Nanobody edits against the Veg protein

The target is the Veg protein from Clostridium, possibly one domain of it: MELNKTIATIKKDIQNHLGEKVTLKANGGRKKILVNDGVIESVHPSIFVVRLENDTQRTVTYSYSDVLTKTVLLYYPV
The starting nanobody, numbered straight along its chain: QVQLQESGGGLVQPGGSLRLSCAASGLTYSTYLMSWYRQAPGKERELVATTSNIDGSTQYADSVKGRFTISRDNAKNTVSLQMNSLKPEDTAVYYCNLNAIEGHEGPLYWGQGTQVTVSS

The two are predicted to dock like this:
Amino acid sequence: MELNKTIATIKKDIQNHLGEKVTLKANGGRKKILVNDGVIESVHPSIFVVRLENDTQRTVTYSYSDVLTKTVLLYYPV
Amino acid sequence: QVQLQESGGGLVQPGGSLRLSCAASGLTYSTYLMSWYRQAPGKERELVATTSNIDGSTQYADSVKGRFTISRDNAKNTVSLQMNSLKPEDTAVYYCNLNAIEGHEGPLYWGQGTQVTVSS
């Protein structure tokens, strides 16, 4: 059951992809989906940071709670 | 607009200590992470330590835990890295980094770097 997924499991999964490419799809409100391609730059106790591929001087930041609630979805290339 | 200035690098023998400092000027963001990264010749940049004004936490790379301590002076927007029990493997250029956050996005700022050399 997916309800057993935890913050710790989500953090560990993201840690395993540190430095790797990721696509983030997030609910932007008003039926918008925000899509960002980047590299997982850093992993912190409550949040993680993705450095944007199209502008390496900018980042997006989400909490592990945002992943748990599916506010942001992570897709890794095969 | 944000400018970061590192100081405190140098040459030290194995087992020695150094204290790095980073001062942020022009900081208008209320939410941000300040970190130390390092890059050794021929290697990719790696995160060493982070402090957050978001959740108050600190975090360290496994390779420096117990030896390095990050601290923050909120009044001066300064972050420091106390590096003890230094090893030759700690030799690198150390960069201060500030990741400003507005909503979910924000810019990264980097300092110019300060060289740390651990050699007998």
The structures are computed, and every verdict below rests on predicted interface scores, not on measured affinities.

What happens when Asp55, in the second binding loop (CDR2), becomes Ser? The edit, D55S, replaces a negatively charged side chain with a small, neutral, polar one.
Prediction: D55S is predicted to impair binding severely, so the starting design remains the running best. In that design, the binder's Asp55 hydrogen-bonds to Ser46 in a loop of the target. The mutant has no reliably modelled position, so its own contacts cannot be read. A likely reason is that Ser, shorter and uncharged, is a poorer partner for Ser46.

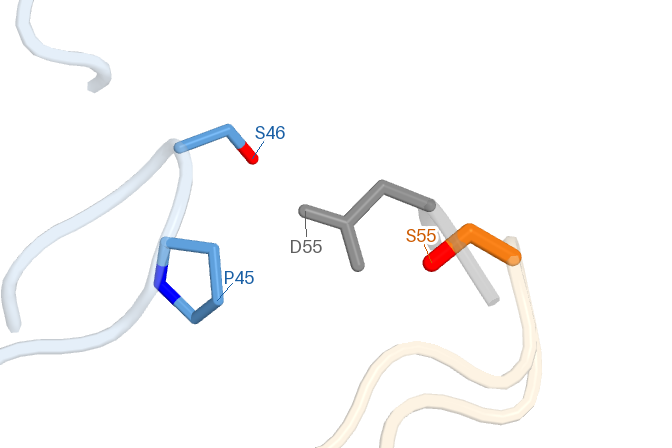
D55S laid onto the earlier design's pose, with the old side chain in gray, the new one in orange and the target's Pro45 and Ser46 in blue. Here and below, any dashes link polar atoms that lie close in one sampled model; the text follows the consensus of the predictions, so the two can differ.

What does a side chain do at Gly106, in the third binding loop (CDR3)? G106E puts a long, negatively charged Glu where there is only a hydrogen.
Prediction: the mutant ranks far lower than the running best, which stays as it is. Gly106 works through its backbone, which pairs with the backbone of the target's Thr59, on a strand, and makes a further hydrogen bond to that same residue. With Glu, the model settles on no dependable placement. Perhaps the added bulk is hard to fit where the two chains run so close.

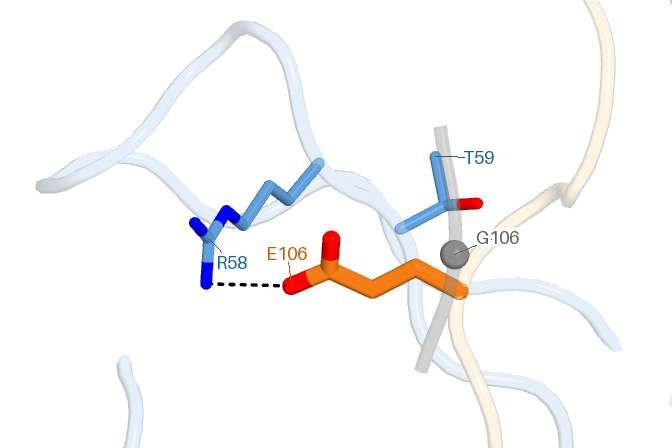
G106E, with the target's Arg58 and Thr59.

Can Ser57, in CDR2, be enlarged? S57Y exchanges a small polar side chain for a large aromatic one.
Prediction: predicted binding is far weaker, and the running best is unchanged. Ser57 rests against Pro45 in a target loop. The Tyr mutant comes back without a trustworthy pose, so no new contact can be credited or blamed. An aromatic ring can stack well on proline in general, but here the likelier story is that Tyr is too big for the space Ser fills.

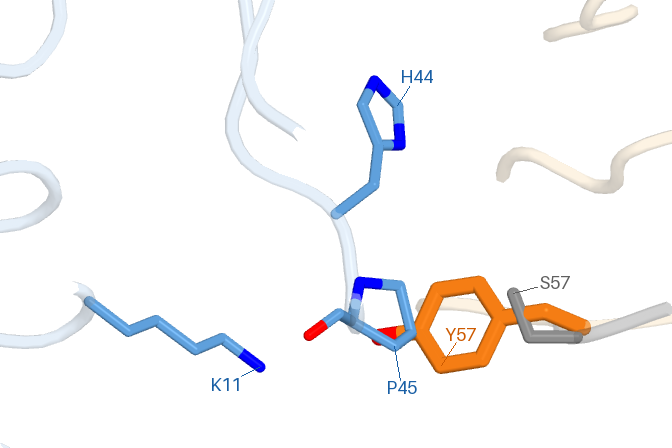
S57Y laid onto the earlier design's pose, with the target's Lys11, His44 and Pro45.

What do two edits do together, T31S in the first binding loop (CDR1) and S52F in CDR2? The first trades one small hydroxyl side chain for another; the second swaps a small polar residue for a large aromatic one.
Prediction: T31S + S52F is far superior by the score and becomes the running best, so both edits are carried forward. Residue 31 has no lasting contact with the target before or after. Ser52 has none either, but Phe52 lies against the target's His44 and Ile47. Elsewhere, the binder's Tyr37 gains a hydrogen bond and packing with Arg51, and Leu47 meets Glu41, while Leu33 leaves Ile47, Thr50 leaves His44 and Asp55 loses its hydrogen bond to Ser46. The new nonpolar contact on Ile47 may account for much of the gain, but the edits are not tested apart.

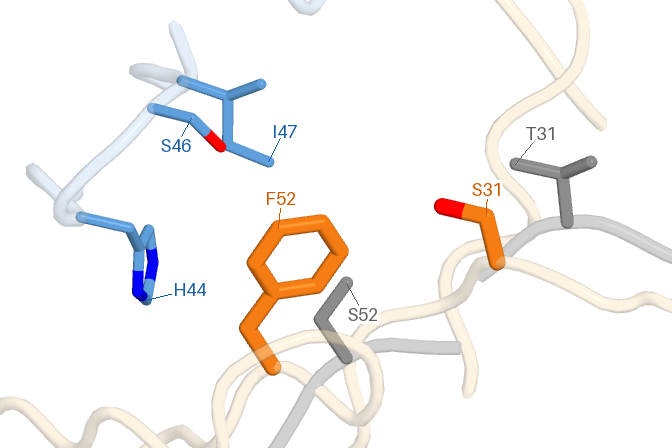
S52F + T31S, with the target's His44, Ser46 and Ile47.

How does the running best respond to T50L + H104N? Thr50, in CDR2, becomes larger and fully nonpolar; His104, in CDR3, loses its aromatic ring but stays polar.
Prediction: the predicted effect is strongly negative, and neither edit is kept. Thr50 makes only light contact with the target's Ser42 and His44. His104 does more: its backbone pairs with that of Thr61, its side chain hydrogen-bonds to the Thr61 backbone, and it lies against Tyr62. The mutant has no pose firm enough to show what survives. Losing the ring beside Tyr62 may matter, though the pair cannot say which edit does the harm.

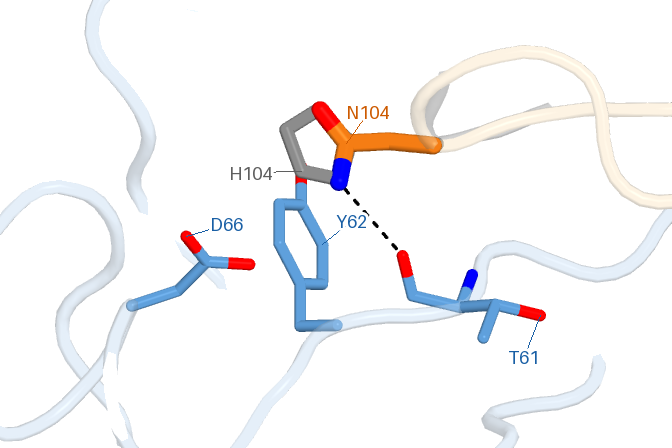
H104N, with the target's Thr61, Tyr62 and Asp66.

Do shorter side chains of the same character serve as well in CDR3? E105D + L108V keeps an acid at 105 and a nonpolar residue at 108, each trimmed by one carbon.
Prediction: the mutant is far inferior by the score, and the running best stands. Asp105 still forms the salt bridge with the target's Arg58 that Glu105 makes, but it gives up the packing against Val60. Leu108 lightly touches Gln57, Arg58 and Thr59; Val108 holds no lasting contact. Reduced reach at both positions is a plausible cause, with the share of each unknown.

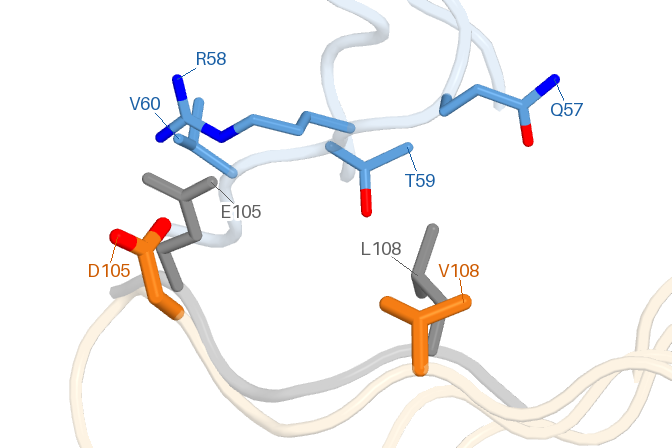
E105D + L108V, with the target's Gln57, Arg58, Thr59 and Val60.

What if Leu33, in CDR1, becomes Tyr? L33Y replaces a compact nonpolar side chain with a larger aromatic one that carries a hydroxyl.
Prediction: L33Y is predicted to impair binding by a wide margin, so Leu33 stays. In the running best it sits against His44 in a target loop. The mutant's placement is too uncertain to interpret. The extra size of Tyr, or its polar hydroxyl, may suit this spot poorly.

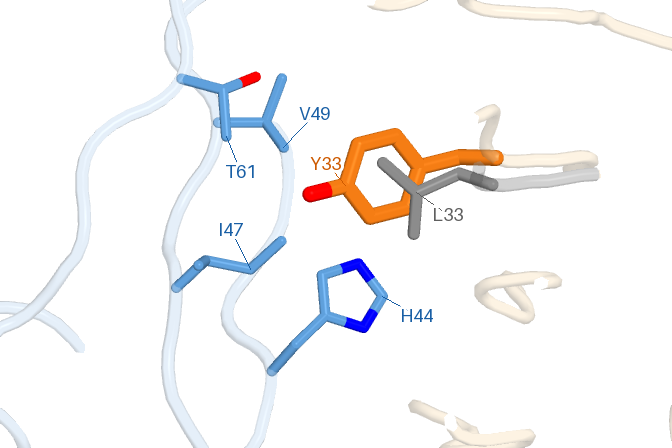
L33Y, with the target's His44, Ile47, Val49 and Thr61.

What follows from S57L + L108G? In CDR2 a small polar residue becomes nonpolar and bulkier, while in CDR3 a nonpolar side chain is removed altogether.
Prediction: this mutant ranks far below the running best, which is retained. Ser57 hydrogen-bonds to the target's His44 and rests on Pro45, and Leu108 lightly touches Gln57, Arg58 and Thr59. No pose of the mutant is secure. Leu cannot make the hydrogen bond that Ser57 makes, and Gly has no side chain to offer, so either edit could contribute.

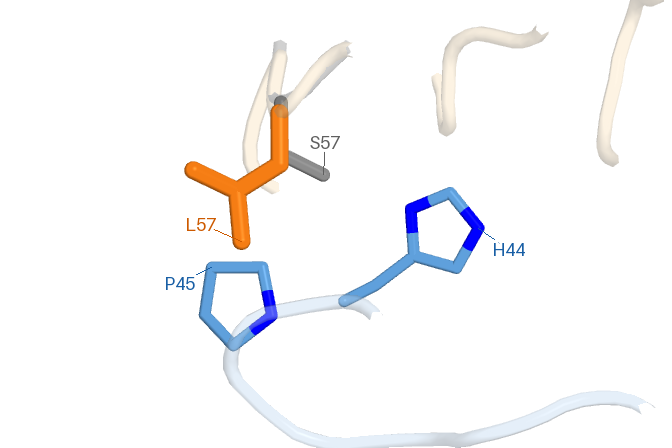
S57L laid onto the earlier design's pose, with the target's His44 and Pro45.

Can a positive charge work at position 108? T58I + L108R puts a long, charged Arg in CDR3, and turns a CDR2 Thr into nonpolar Ile.
Prediction: predicted binding is much weaker, and both edits are dropped. Yet Arg108 gains contacts: a salt bridge with the target's Glu41, a hydrogen bond to the backbone of Thr56, and packing on Gln57 and Thr59. The binder's Trp110 also gains a hydrogen bond to Gln57. Against this, Tyr37 loses its hydrogen bond and packing with Arg51, and Gln59 leaves Leu18. Residue 58 has no steady contact in either version. These changes do not clearly explain so large a drop.

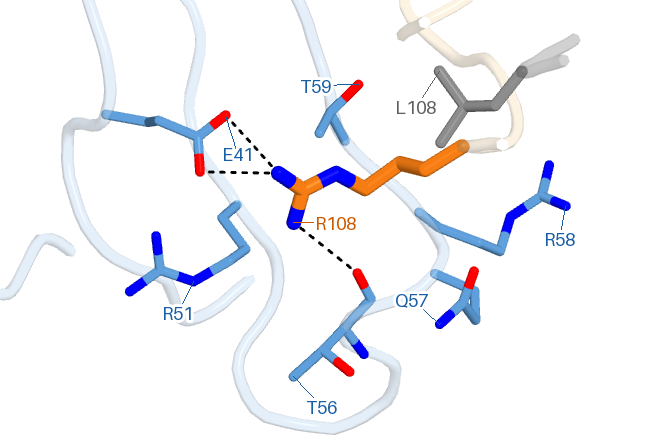
L108R, with the target's Glu41, Arg51, Thr56, Gln57, Arg58 and Thr59.

What does an aromatic residue do in place of Pro107, in CDR3? P107Y swaps a rigid, compact side chain for a large ring.
Prediction: P107Y is superior by the score and becomes the new running best. Pro107 has no steady contact, whereas Tyr107 lies against the target's Gln57 and Arg58. Nearby, the backbones of Gly106 and Leu108 now pair with those of Thr59 and Gln57, and Thr50 meets His44. The cost is Tyr37's hydrogen bond and packing with Arg51, and Leu47's contact with Glu41. The broad aromatic surface beside Arg58 is a reasonable source of the gain.

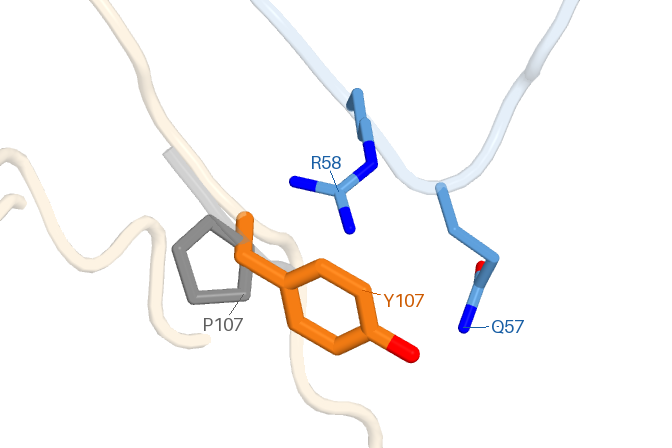
P107Y, with the old binder laid onto the new pose and the target's Gln57 and Arg58.

With Tyr107 in place, how does a Lys at position 108 fare? L108K exchanges a nonpolar side chain for a long, positively charged one.
Prediction: predicted binding is about level, so the running best keeps Leu108. The backbone pairing with the target's Gln57 and the packing on it persist. Lys108 adds a salt bridge with Glu41 but also sits near the like charge of Arg51, and it loses the contact with Thr59. Elsewhere, Thr50 leaves His44 and Ile101 leaves Thr61. The attraction to Glu41 may simply be offset by the repulsion from Arg51 and the lost packing.

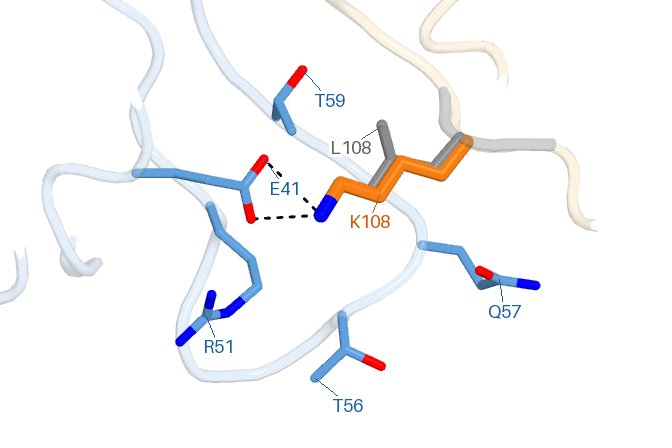
L108K, with the target's Glu41, Arg51, Thr56, Gln57 and Thr59.

What do T50K + N99D do together? One edit brings a positive charge to CDR2, the other a negative charge to CDR3.
Prediction: the mutant is far inferior by the score and is not carried forward. Its contacts look good. Lys50 forms a salt bridge with the target's Glu41 and touches Ser42 and His44, while Asp99 keeps Asn99's hydrogen bond to Thr59 and packs there too. Leu33, Phe52 and Asp55 also gain contacts, with Val49, His44 and Pro45 respectively. Nothing in this list explains the fall, and the pair leaves open which edit is responsible.

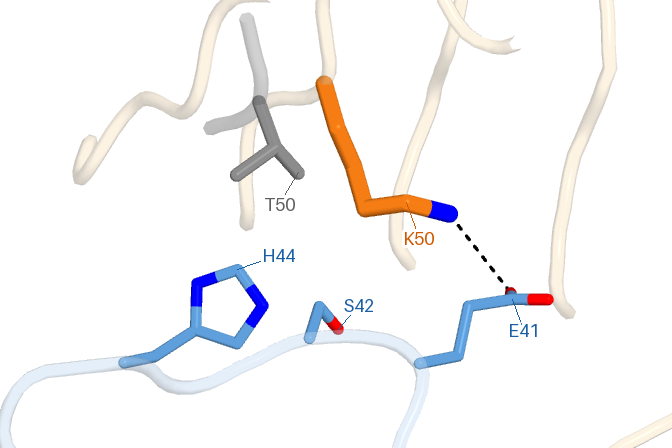
T50K, with the target's Glu41, Ser42 and His44.

How does S57N + L108Y compare? Ser57 becomes a somewhat larger polar residue, and Leu108 becomes aromatic with a hydroxyl.
Prediction: the mutant ranks lower, by a plain margin, and the running best is kept. Asn57 still rests on the target's Pro45, as Ser57 does. Tyr108 keeps the backbone pairing with Gln57, hydrogen-bonds to Glu41 and packs on Glu41, Arg51 and Thr59, but no longer on Gln57. Again the contacts do not account for the result, and neither edit can be blamed alone.

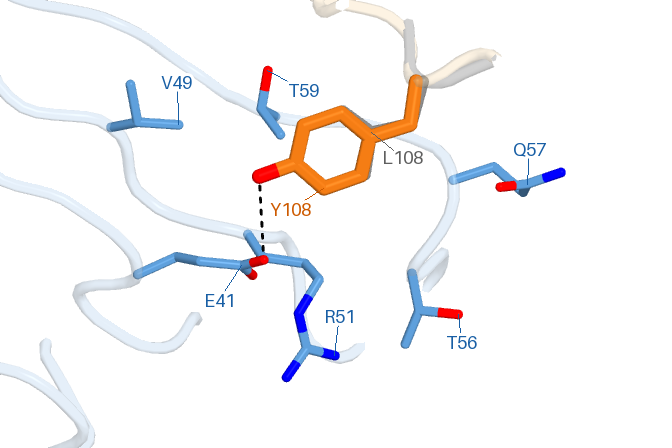
L108Y, with the target's Glu41, Val49, Arg51, Thr56, Gln57 and Thr59.

Does an uncharged side chain do any better than Glu at position 106? G106M adds a long, flexible, nonpolar one.
Prediction: G106M is predicted to impair binding heavily, so Gly106 stays. In the running best its backbone pairs with that of the target's Thr59, and the mutant again yields no believable pose. A charged and an uncharged residue both do badly here, which suggests that size, more than charge, is the problem.

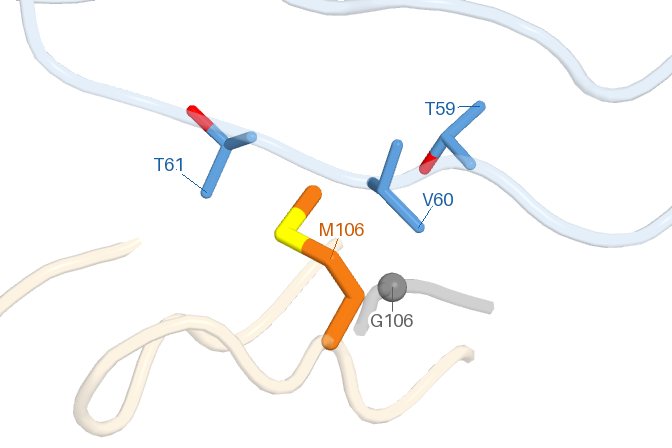
G106M, with the target's Thr59, Val60 and Thr61.

Is the aromatic ring at position 52 needed? F52R puts a long, positively charged side chain at this CDR2 site.
Prediction: the score barely moves, and the running best keeps Phe52. Phe52 lies against the target's Ile47; Arg52 stays on Ile47 and adds a hydrogen bond to Ser46. The new bond may roughly make up for the nonpolar ring that is lost.

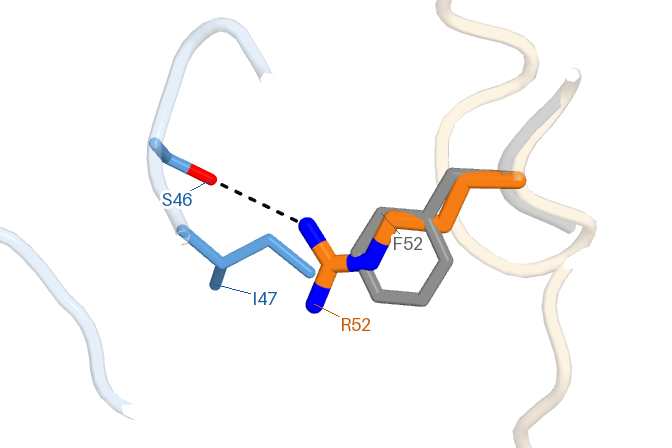
F52R, with the target's Ser46 and Ile47.

And if residue 52 becomes small and polar? F52N replaces the ring with a short, uncharged amide.
Prediction: predicted binding is stronger, and F52N joins the running best. Asn52 itself makes only slight contact with the target's His44. Its neighbors do more: Ile54 now covers Ile47, Leu33 reaches Val49 and Asp55 meets Pro45. Tyr37's hydrogen bond to Glu41 and Thr50's contact with His44 are lost. Perhaps the smaller side chain leaves room for Ile54 to take over the nonpolar contact on Ile47.

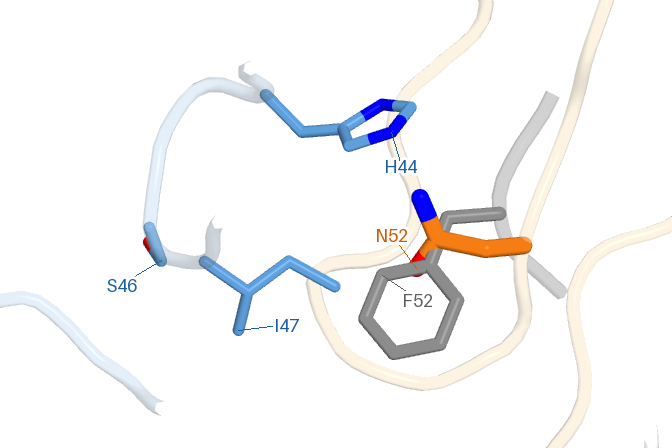
F52N, with the target's His44, Ser46 and Ile47.

The overall best is this last mutant. Relative to the start it carries T31S + S52N + P107Y, and its predicted binding is far stronger: QVQLQESGGGLVQPGGSLRLSCAASGLTYSSYLMSWYRQAPGKERELVATTNNIDGSTQYADSVKGRFTISRDNAKNTVSLQMNSLKPEDTAVYYCNLNAIEGHEGYLYWGQGTQVTVSS

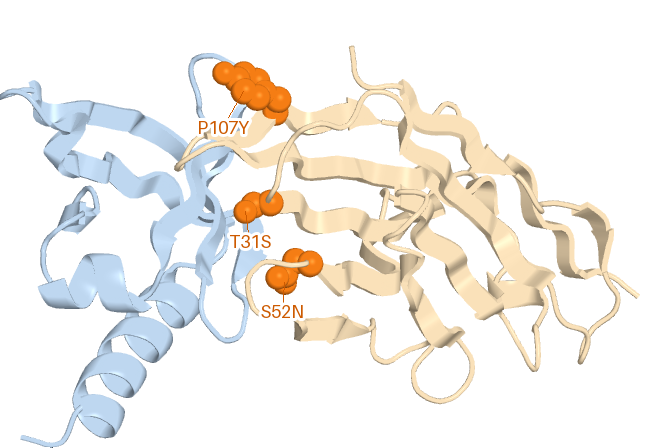
The whole final complex, with the target in pale blue, the binder in pale orange and the side chains that differ from the start as orange spheres.

What does this target want from a binder? The predictions favor a CDR3 that runs along the target's stretch from Gln57 to Tyr62. Gly106 should stay Gly, since both larger residues tried there fare far worse. Position 107 suits an aromatic residue, with Tyr lying over Arg58. At 108, Leu remains a sound choice and Lys scores about level; Val, Gly, Arg and Tyr all appear in weaker mutants, but always with a second edit. His104, with its contacts to Thr61 and Tyr62, and Asn99, with its hydrogen bond to Thr59, look worth keeping, though each is tested only in a pair. The same doubt covers shortening Glu105.

In CDR2 and CDR1, the predictions favor an acid at 55 facing Pro45 and Ser46, a small Ser at 57 against Pro45, and a compact nonpolar Leu at 33 against His44 and Val49. Tyr does badly at both 33 and 57. Position 52 is more tolerant: Phe and Arg score alike, and Asn scores better while touching little itself, with Ile54 covering Ile47.

What to avoid, then, is bulk at 106 and 57, and the loss of the acid at 55. Added charges also deserve caution: new salt bridges to Glu41 appear in three mutants, and none of them outranks its running best. A longer list of contacts is not, by itself, a better predicted binder.